# Minibinder variants against a Verrucomicrobiota cytochrome c family protein

The target is a cytochrome c family protein from Verrucomicrobiota.

Target sequence: MKKNFYKVLAAGMFSLCLNSSLFSQDVMKDGKKFYDMNCAACHQPTGTGVPGVYPPLSGVKIVNGGSKRVVAIILNGLQGPCKVDGTQYNGVMQPWKAILSDDRIAAVATYIRQSWGNKGTPVTVEQVKAAREEYKSRTAPLSEADLNAIPDEDIKP

Starting binder sequence: EEEKREAVVRRRSELLNKVVTQPLSREEKREILREIYELIMKLDPEDARFFKKGFAAHVLSQPILKSVLTEEEKEIYREALREQ

Computed backbone of the complex, before any changes:
Amino acid sequence: MKKNFYKVLAAGMFSLCLNSSLFSQDVMKDGKKFYDMNCAACHQPTGTGVPGVYPPLSGVKIVNGGSKRVVAIILNGLQGPCKVDGTQYNGVMQPWKAILSDDRIAAVATYIRQSWGNKGTPVTVEQVKAAREEYKSRTAPLSEADLNAIPDEDIKP
Amino acid sequence: EEEKREAVVRRRSELLNKVVTQPLSREEKREILREIYELIMKLDPEDARFFKKGFAAHVLSQPILKSVLTEEEKEIYREALREQ
């Protein structure tokens, strides 16, 4: 009885740990792939951006805060003057909602929020779907003012 | 295959950094964009399709890149965006 009980518990715990690890590893692997393909052209593979030209993603308040702002930027784009951690930028980030599917946006957003020392929460496909529905009628990129009006909190699907 | 993608990412990042940080001529910038496009086209077909579409979106959205293109070159990138 005691031996069989431990075997069952060990197998169950091991399976659960493996499933969680494999799921997290898959999301980060896909996120890196789509980040490298699409985002790294500007933000660089290191997430450091190009000073004065393309904002960093590593250690940035917007990236480490709630998921609403990062996902809104990826969906709609961001244009015009903005400050990122005290540095002034004035450029264009194109919208990705027409190019990347919800699962790819979720993976990329998760990768960004959990790479280079960032400690953001994962972004789920359901959160991206909810954000896409919220912005379904939007055709303009976000401004800094639009971004600042978005609550600093996670998307509630 | 992953090694090929990593090589393209690395070279593209180096080249685009030059475009935005160095005093290059219009023709030098156009040659850089062509080099990147050619690197992408050497990838396996599925990867090439994704990289090409993302790169086209990037080039057409960024004034510093789009402004160096002829109308003929812009249409090449517009076609890449429309491809399946």

All structures and outcomes described here are computed predictions, not laboratory measurements.

## 1. Positions 6 and 9

With glutamate 6 mutated to arginine and valine 9 to tyrosine in the binder's first helix, predicted affinity falls sharply. Glu6 forms a salt bridge with target Lys32, whereas Arg6 brings a positive charge close to that lysine. Tyr9 keeps the valine's contact with target Asp36 and also reaches Met37. Charge repulsion and added bulk could each contribute, but this variant cannot separate them.

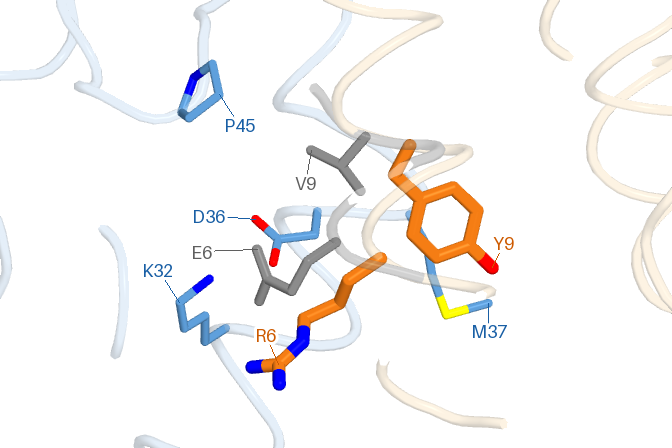
Glutamate 6 to arginine and valine 9 to tyrosine near target Lys32, Asp36 and Met37, with old side chains in gray, new ones in orange and target residues in blue. These views use one predicted model apiece and draw its polar contacts as dashes; the text follows the consensus of the predictions, so the two can differ.

## 2. Position 9

Mutating only valine 9 to glutamine gives a much lower predicted affinity than the starting design. Gln9 still rests against target Asp36 and adds a contact with Ala40, so lost contacts do not explain the result. A compact, nonpolar side chain may fit here better than a longer, polar one.

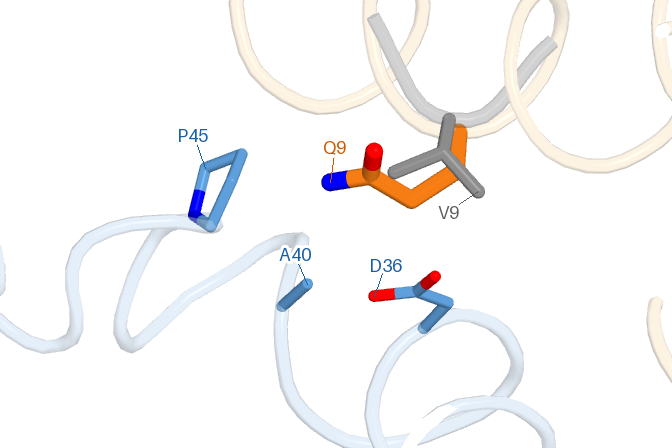
Valine 9 to glutamine, with target Asp36, Ala40 and Pro45.

## 3. Positions 54 and 58

The variant combining glycine 54 to serine and histidine 58 to glutamine, both in the binder's third helix, is predicted to bind better. Gly54 only grazes target Asn38 and Trp96. Ser54 packs against both and hydrogen bonds to Asn38 and the Met37 backbone. Gln58 trades the histidine's contact with target Cys42 for packing on Trp96 and a hydrogen bond to the Asn38 backbone.

Elsewhere, binder Gln62 switches its hydrogen bond from the target's Val92 backbone to Tyr54. The new polar network around target Asn38 plausibly explains the gain, although neither mutation can be credited alone. Both are carried forward in the best design so far.

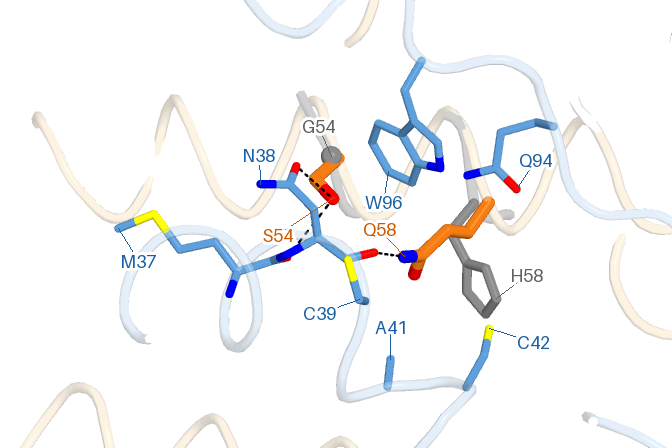
Glycine 54 to serine and histidine 58 to glutamine, with target Met37, Asn38, Cys42 and Trp96.

## 4. Position 51

Predicted affinity decreases when phenylalanine 51, in the third helix, is mutated to arginine. Both side chains contact target Met37, but binder Ser54 loses its hydrogen bond to that residue's backbone. An aromatic ring is probably a better partner for the nonpolar methionine than a flexible, charged chain.

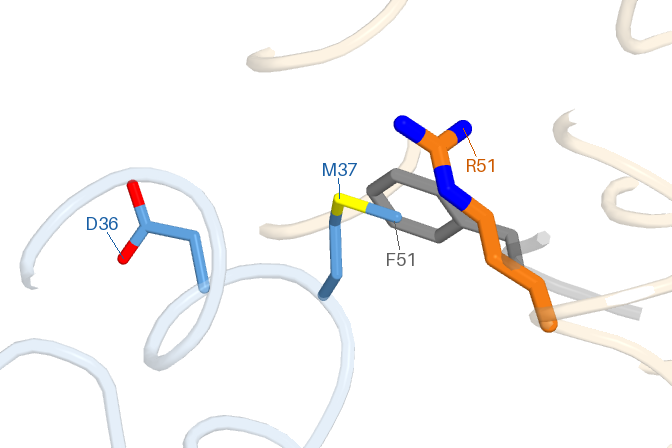
Phenylalanine 51 to arginine, with target Asp36 and Met37.

## 5. Position 54

The serine 54 to leucine variant is predicted to bind far worse. Leucine has no hydroxyl to maintain the hydrogen bonds to target Met37 and Asn38. The binder adopts a different pose, with Leu54 against target Val92, Gln94 and Pro95. This suggests that the site beside Asn38 and Trp96 poorly accommodates a bulky, nonpolar group.

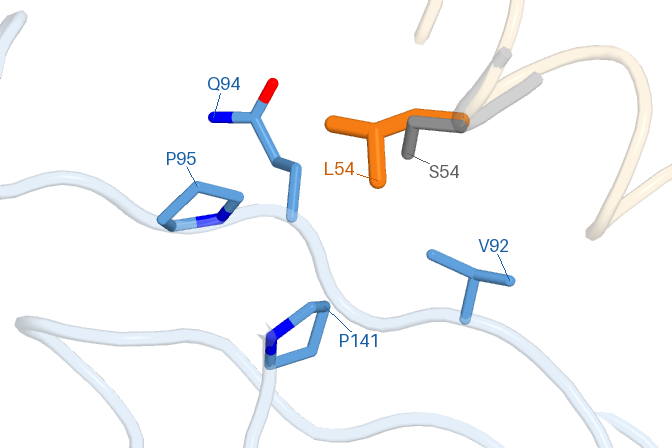
Serine 54 to leucine, with the old binder laid onto the new pose beside target Val92, Gln94 and Pro95.

## 6. Position 58

Changing glutamine 58 to arginine produces a large decrease in predicted affinity. The hydrogen bond to the target's Asn38 backbone survives, but the side chain leaves Trp96 and lies against Ala41 and Cys42. That bond alone is evidently not enough, and the shorter, neutral glutamine may fit the site better.

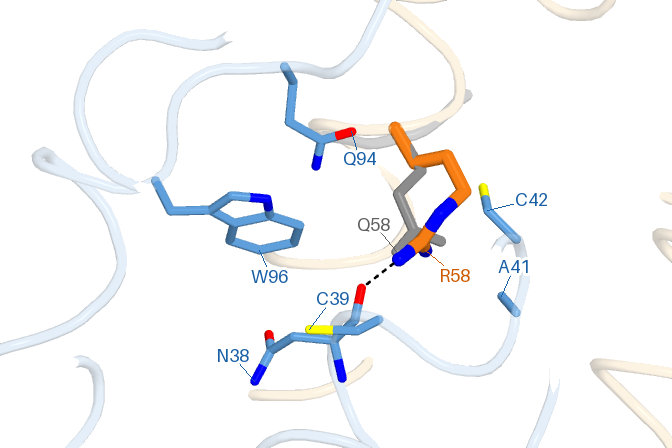
Glutamine 58 to arginine, with target Asn38, Ala41, Cys42 and Trp96.

## 7. Position 6

Predicted affinity is lower after the mutation of glutamate 6 to lysine. The salt bridge to target Lys32 disappears, and Lys6 finds no stable partner on the target. Together with the earlier arginine variant, this points to a preference for negative charge at this position.

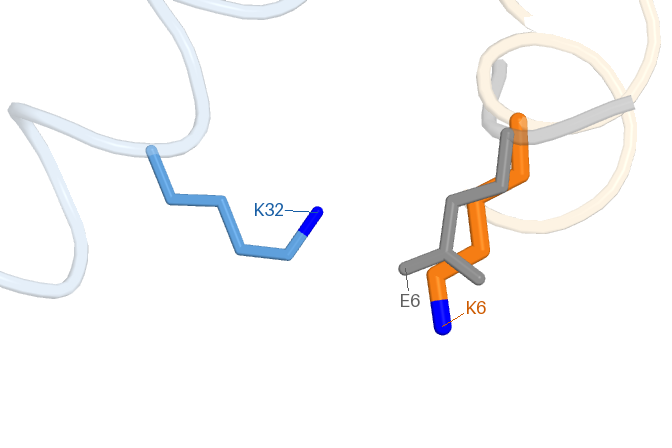
Glutamate 6 to lysine, with target Lys32.

## 8. Position 61

When serine 61 in the third helix is mutated to leucine, predicted affinity falls steeply. The serine only brushes target Val92 and Gln94, while the leucine packs against both. The added contact does not account for the loss, though a small, polar residue may sit more easily against this target loop.

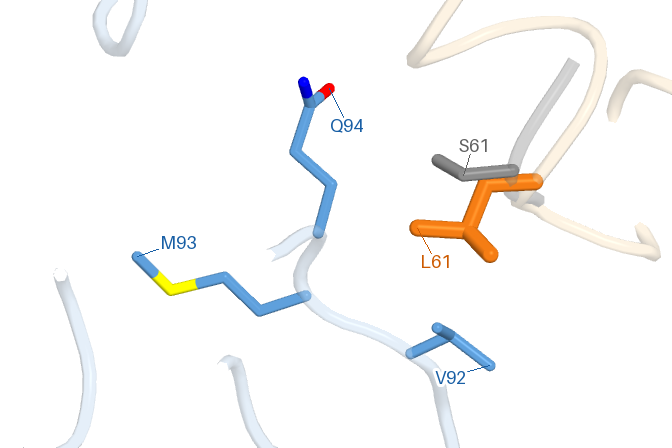
Serine 61 to leucine, with target Val92, Met93 and Gln94.

## 9. Position 65

Mutating leucine 65 to glutamate in the fourth helix leaves predicted affinity far lower. Leu65 makes only marginal contact with target Tyr54, and Glu65 has no persistent target contact. The effects reach further: binder Gln62 loses its hydrogen bond and packing with Tyr54, and binder Leu16 no longer meets target Cys42. The leucine may therefore help hold other interface residues in place.

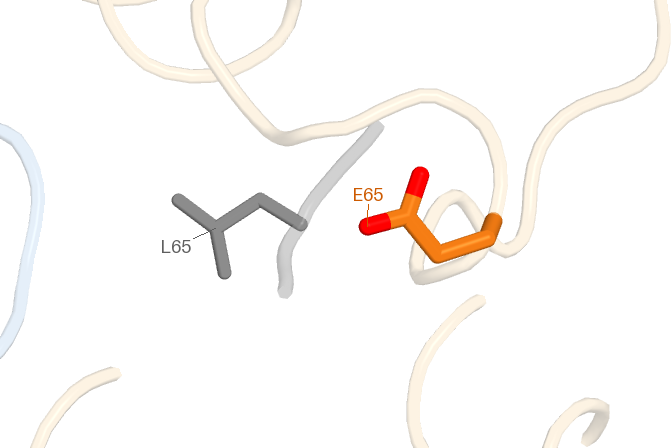
Leucine 65 to glutamate, with the old binder laid onto the new pose and no target residue close enough to be drawn.

## 10. Position 17

With asparagine 17 mutated to alanine in the first helix, predicted affinity rises. Both residues make only slight contact with target Gln44 and Val50, but nearby binder Ser13 gains a backbone hydrogen bond with Gln44. The smaller side chain may let the helix settle closer to this target loop. Ala17 joins Ser54 and Gln58 in the best design so far.

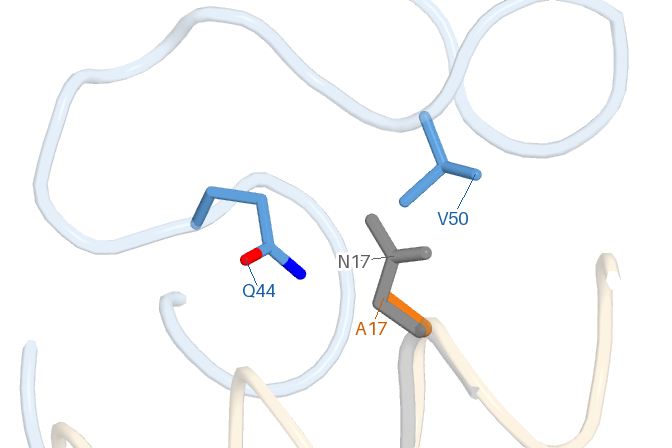
Asparagine 17 to alanine, with target Gln44 and Val50.

## 11. Positions 54 and 65

Pairing serine 54 to methionine with leucine 65 to phenylalanine gives a variant predicted to bind much worse. Met54 lies against target Asn38, Trp96 and Ile99 but lacks the serine's hydrogen bonds. Phe65, like the leucine, scarcely reaches target Tyr54. The binder also loses the contacts of Ser13 with target Gln44 and of Leu16 with target Cys42. The result agrees with the earlier leucine variant at position 54, but cannot be assigned to either mutation.

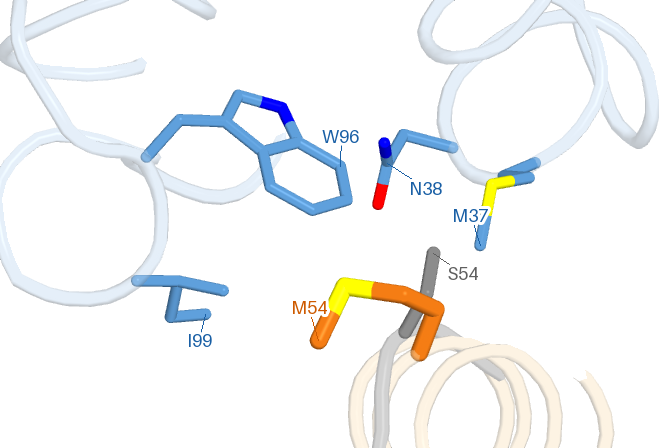
Serine 54 to methionine, with target Met37, Asn38, Trp96 and Ile99.

## 12. Position 20

Predicted affinity decreases greatly when valine 20, in the first helix, is mutated to lysine. Lys20 retains contact with target Val53 and Tyr54 but brings a charge to a largely nonpolar patch. Along the same helix, Arg12 loses its hydrogen bond to the target's Asp36 backbone, and Ser13 loses its contacts with target Gln44 and Pro45. Valine appears to seat this helix better.

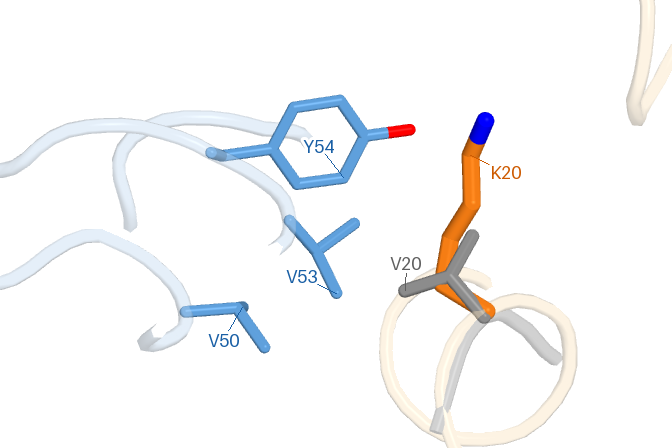
Valine 20 to lysine, with target Val50, Val53 and Tyr54.

## 13. Position 9

For the valine 9 to arginine variant, predicted affinity is much lower. Arg9 adds a salt bridge with target Asp36 and a contact with Pro45, but also approaches the positively charged Lys32. Binder Glu6 now lies near the negative Asp36, and binder Arg12 loses its hydrogen bond to that residue's backbone. Tyrosine, glutamine and arginine all exceed valine in size, so limited room is a plausible common factor, although the tyrosine is not tested alone.

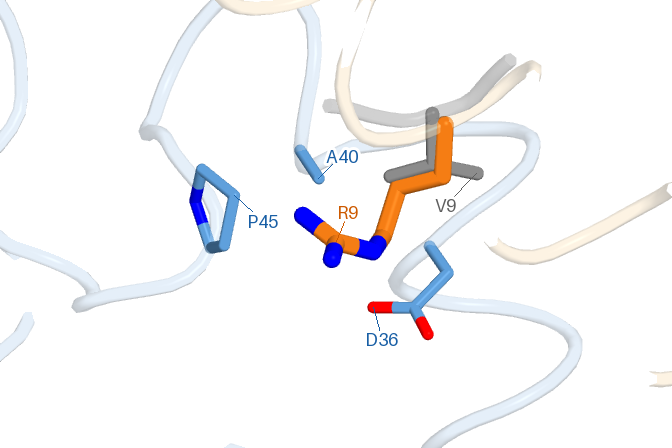
Valine 9 to arginine, with target Asp36, Ala40 and Pro45.

## 14. Position 50

Mutating phenylalanine 50 to aspartate in the third helix increases predicted affinity. Asp50 preserves the phenylalanine's contact with target Met37 and adds a salt bridge with target Arg104. Gaining a complementary charge while keeping the packing is the likely reason. Asp50 is carried forward in the best design so far.

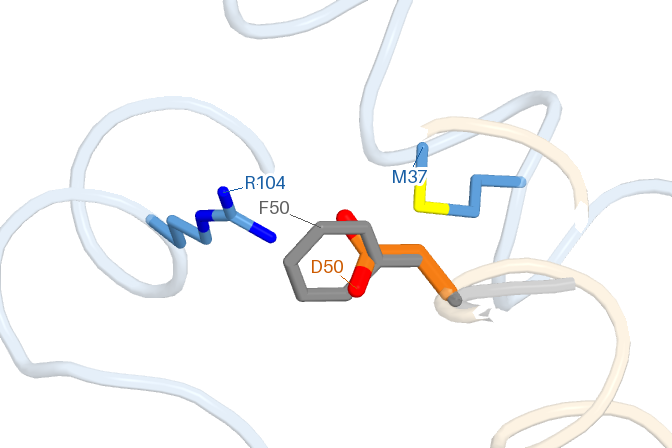
Phenylalanine 50 to aspartate, with target Met37 and Arg104.

## 15. Position 17

The mutation of alanine 17 to serine leaves predicted affinity essentially unchanged. Serine remains at the fringe of target Gln44 and Val50, and its hydroxyl adds no interaction. Either small residue seems to suit this position, and Ala17 is retained.

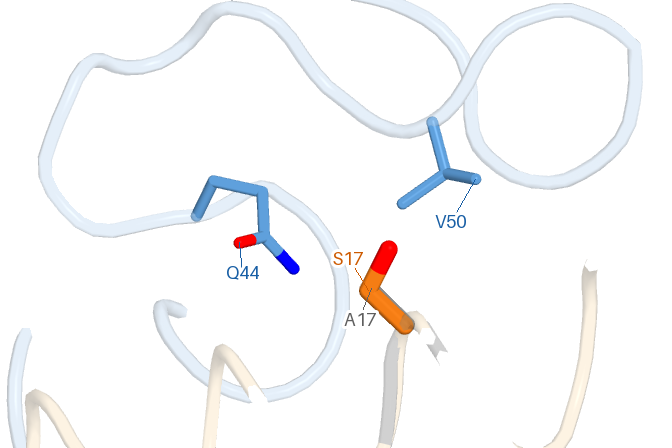
Alanine 17 to serine, with target Gln44 and Val50.

## Final design

The best design overall is variant 14, which carries asparagine 17 to alanine, phenylalanine 50 to aspartate, glycine 54 to serine and histidine 58 to glutamine. Its predicted affinity is much higher than that of the starting design, and its interface is modelled with confidence.

Final binder sequence: EEEKREAVVRRRSELLAKVVTQPLSREEKREILREIYELIMKLDPEDARDFKKSFAAQVLSQPILKSVLTEEEKEIYREALREQ

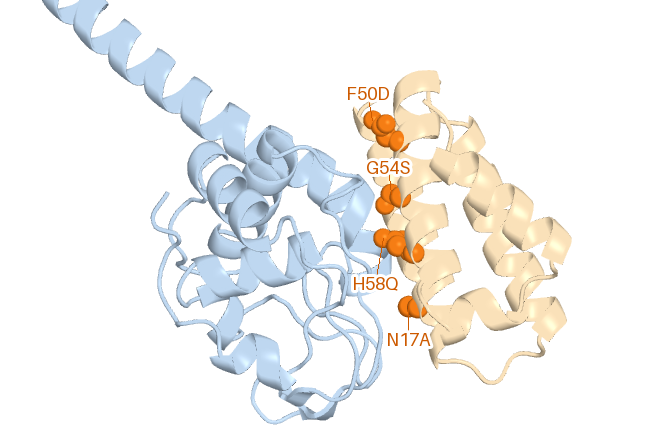
The final complex, with the target in pale blue, the binder in pale orange and side chains that differ from the start as orange spheres.

## What the predictions favor

The binder's first and third helices carry most of the modelled interface. At its center, the predictions favor small, polar Ser54 and neutral Gln58, which hydrogen bond to the target's Met37–Asn38 segment. They also favor acidic residues at binder positions 6 and 50, opposite target Lys32 and Arg104.

Nonpolar side chains are preferred at Val9 against target Asp36, Val20 against target Val53 and Tyr54, and Phe51 against target Met37. Leu65 appears to play a supporting role, and positions 17 and 61 are best kept small. Binder Arg12, Ser13, Leu16 and Gln62 also contact the target, but their preferences remain untested.

The predictions disfavor larger side chains at binder positions 9, 54 and 61, positive charge at 6, 20, 51 and 58, and negative charge at 65. Extra contacts, even a salt bridge, can accompany lower predicted affinity, so a mutation should be judged by what it preserves as well as what it adds.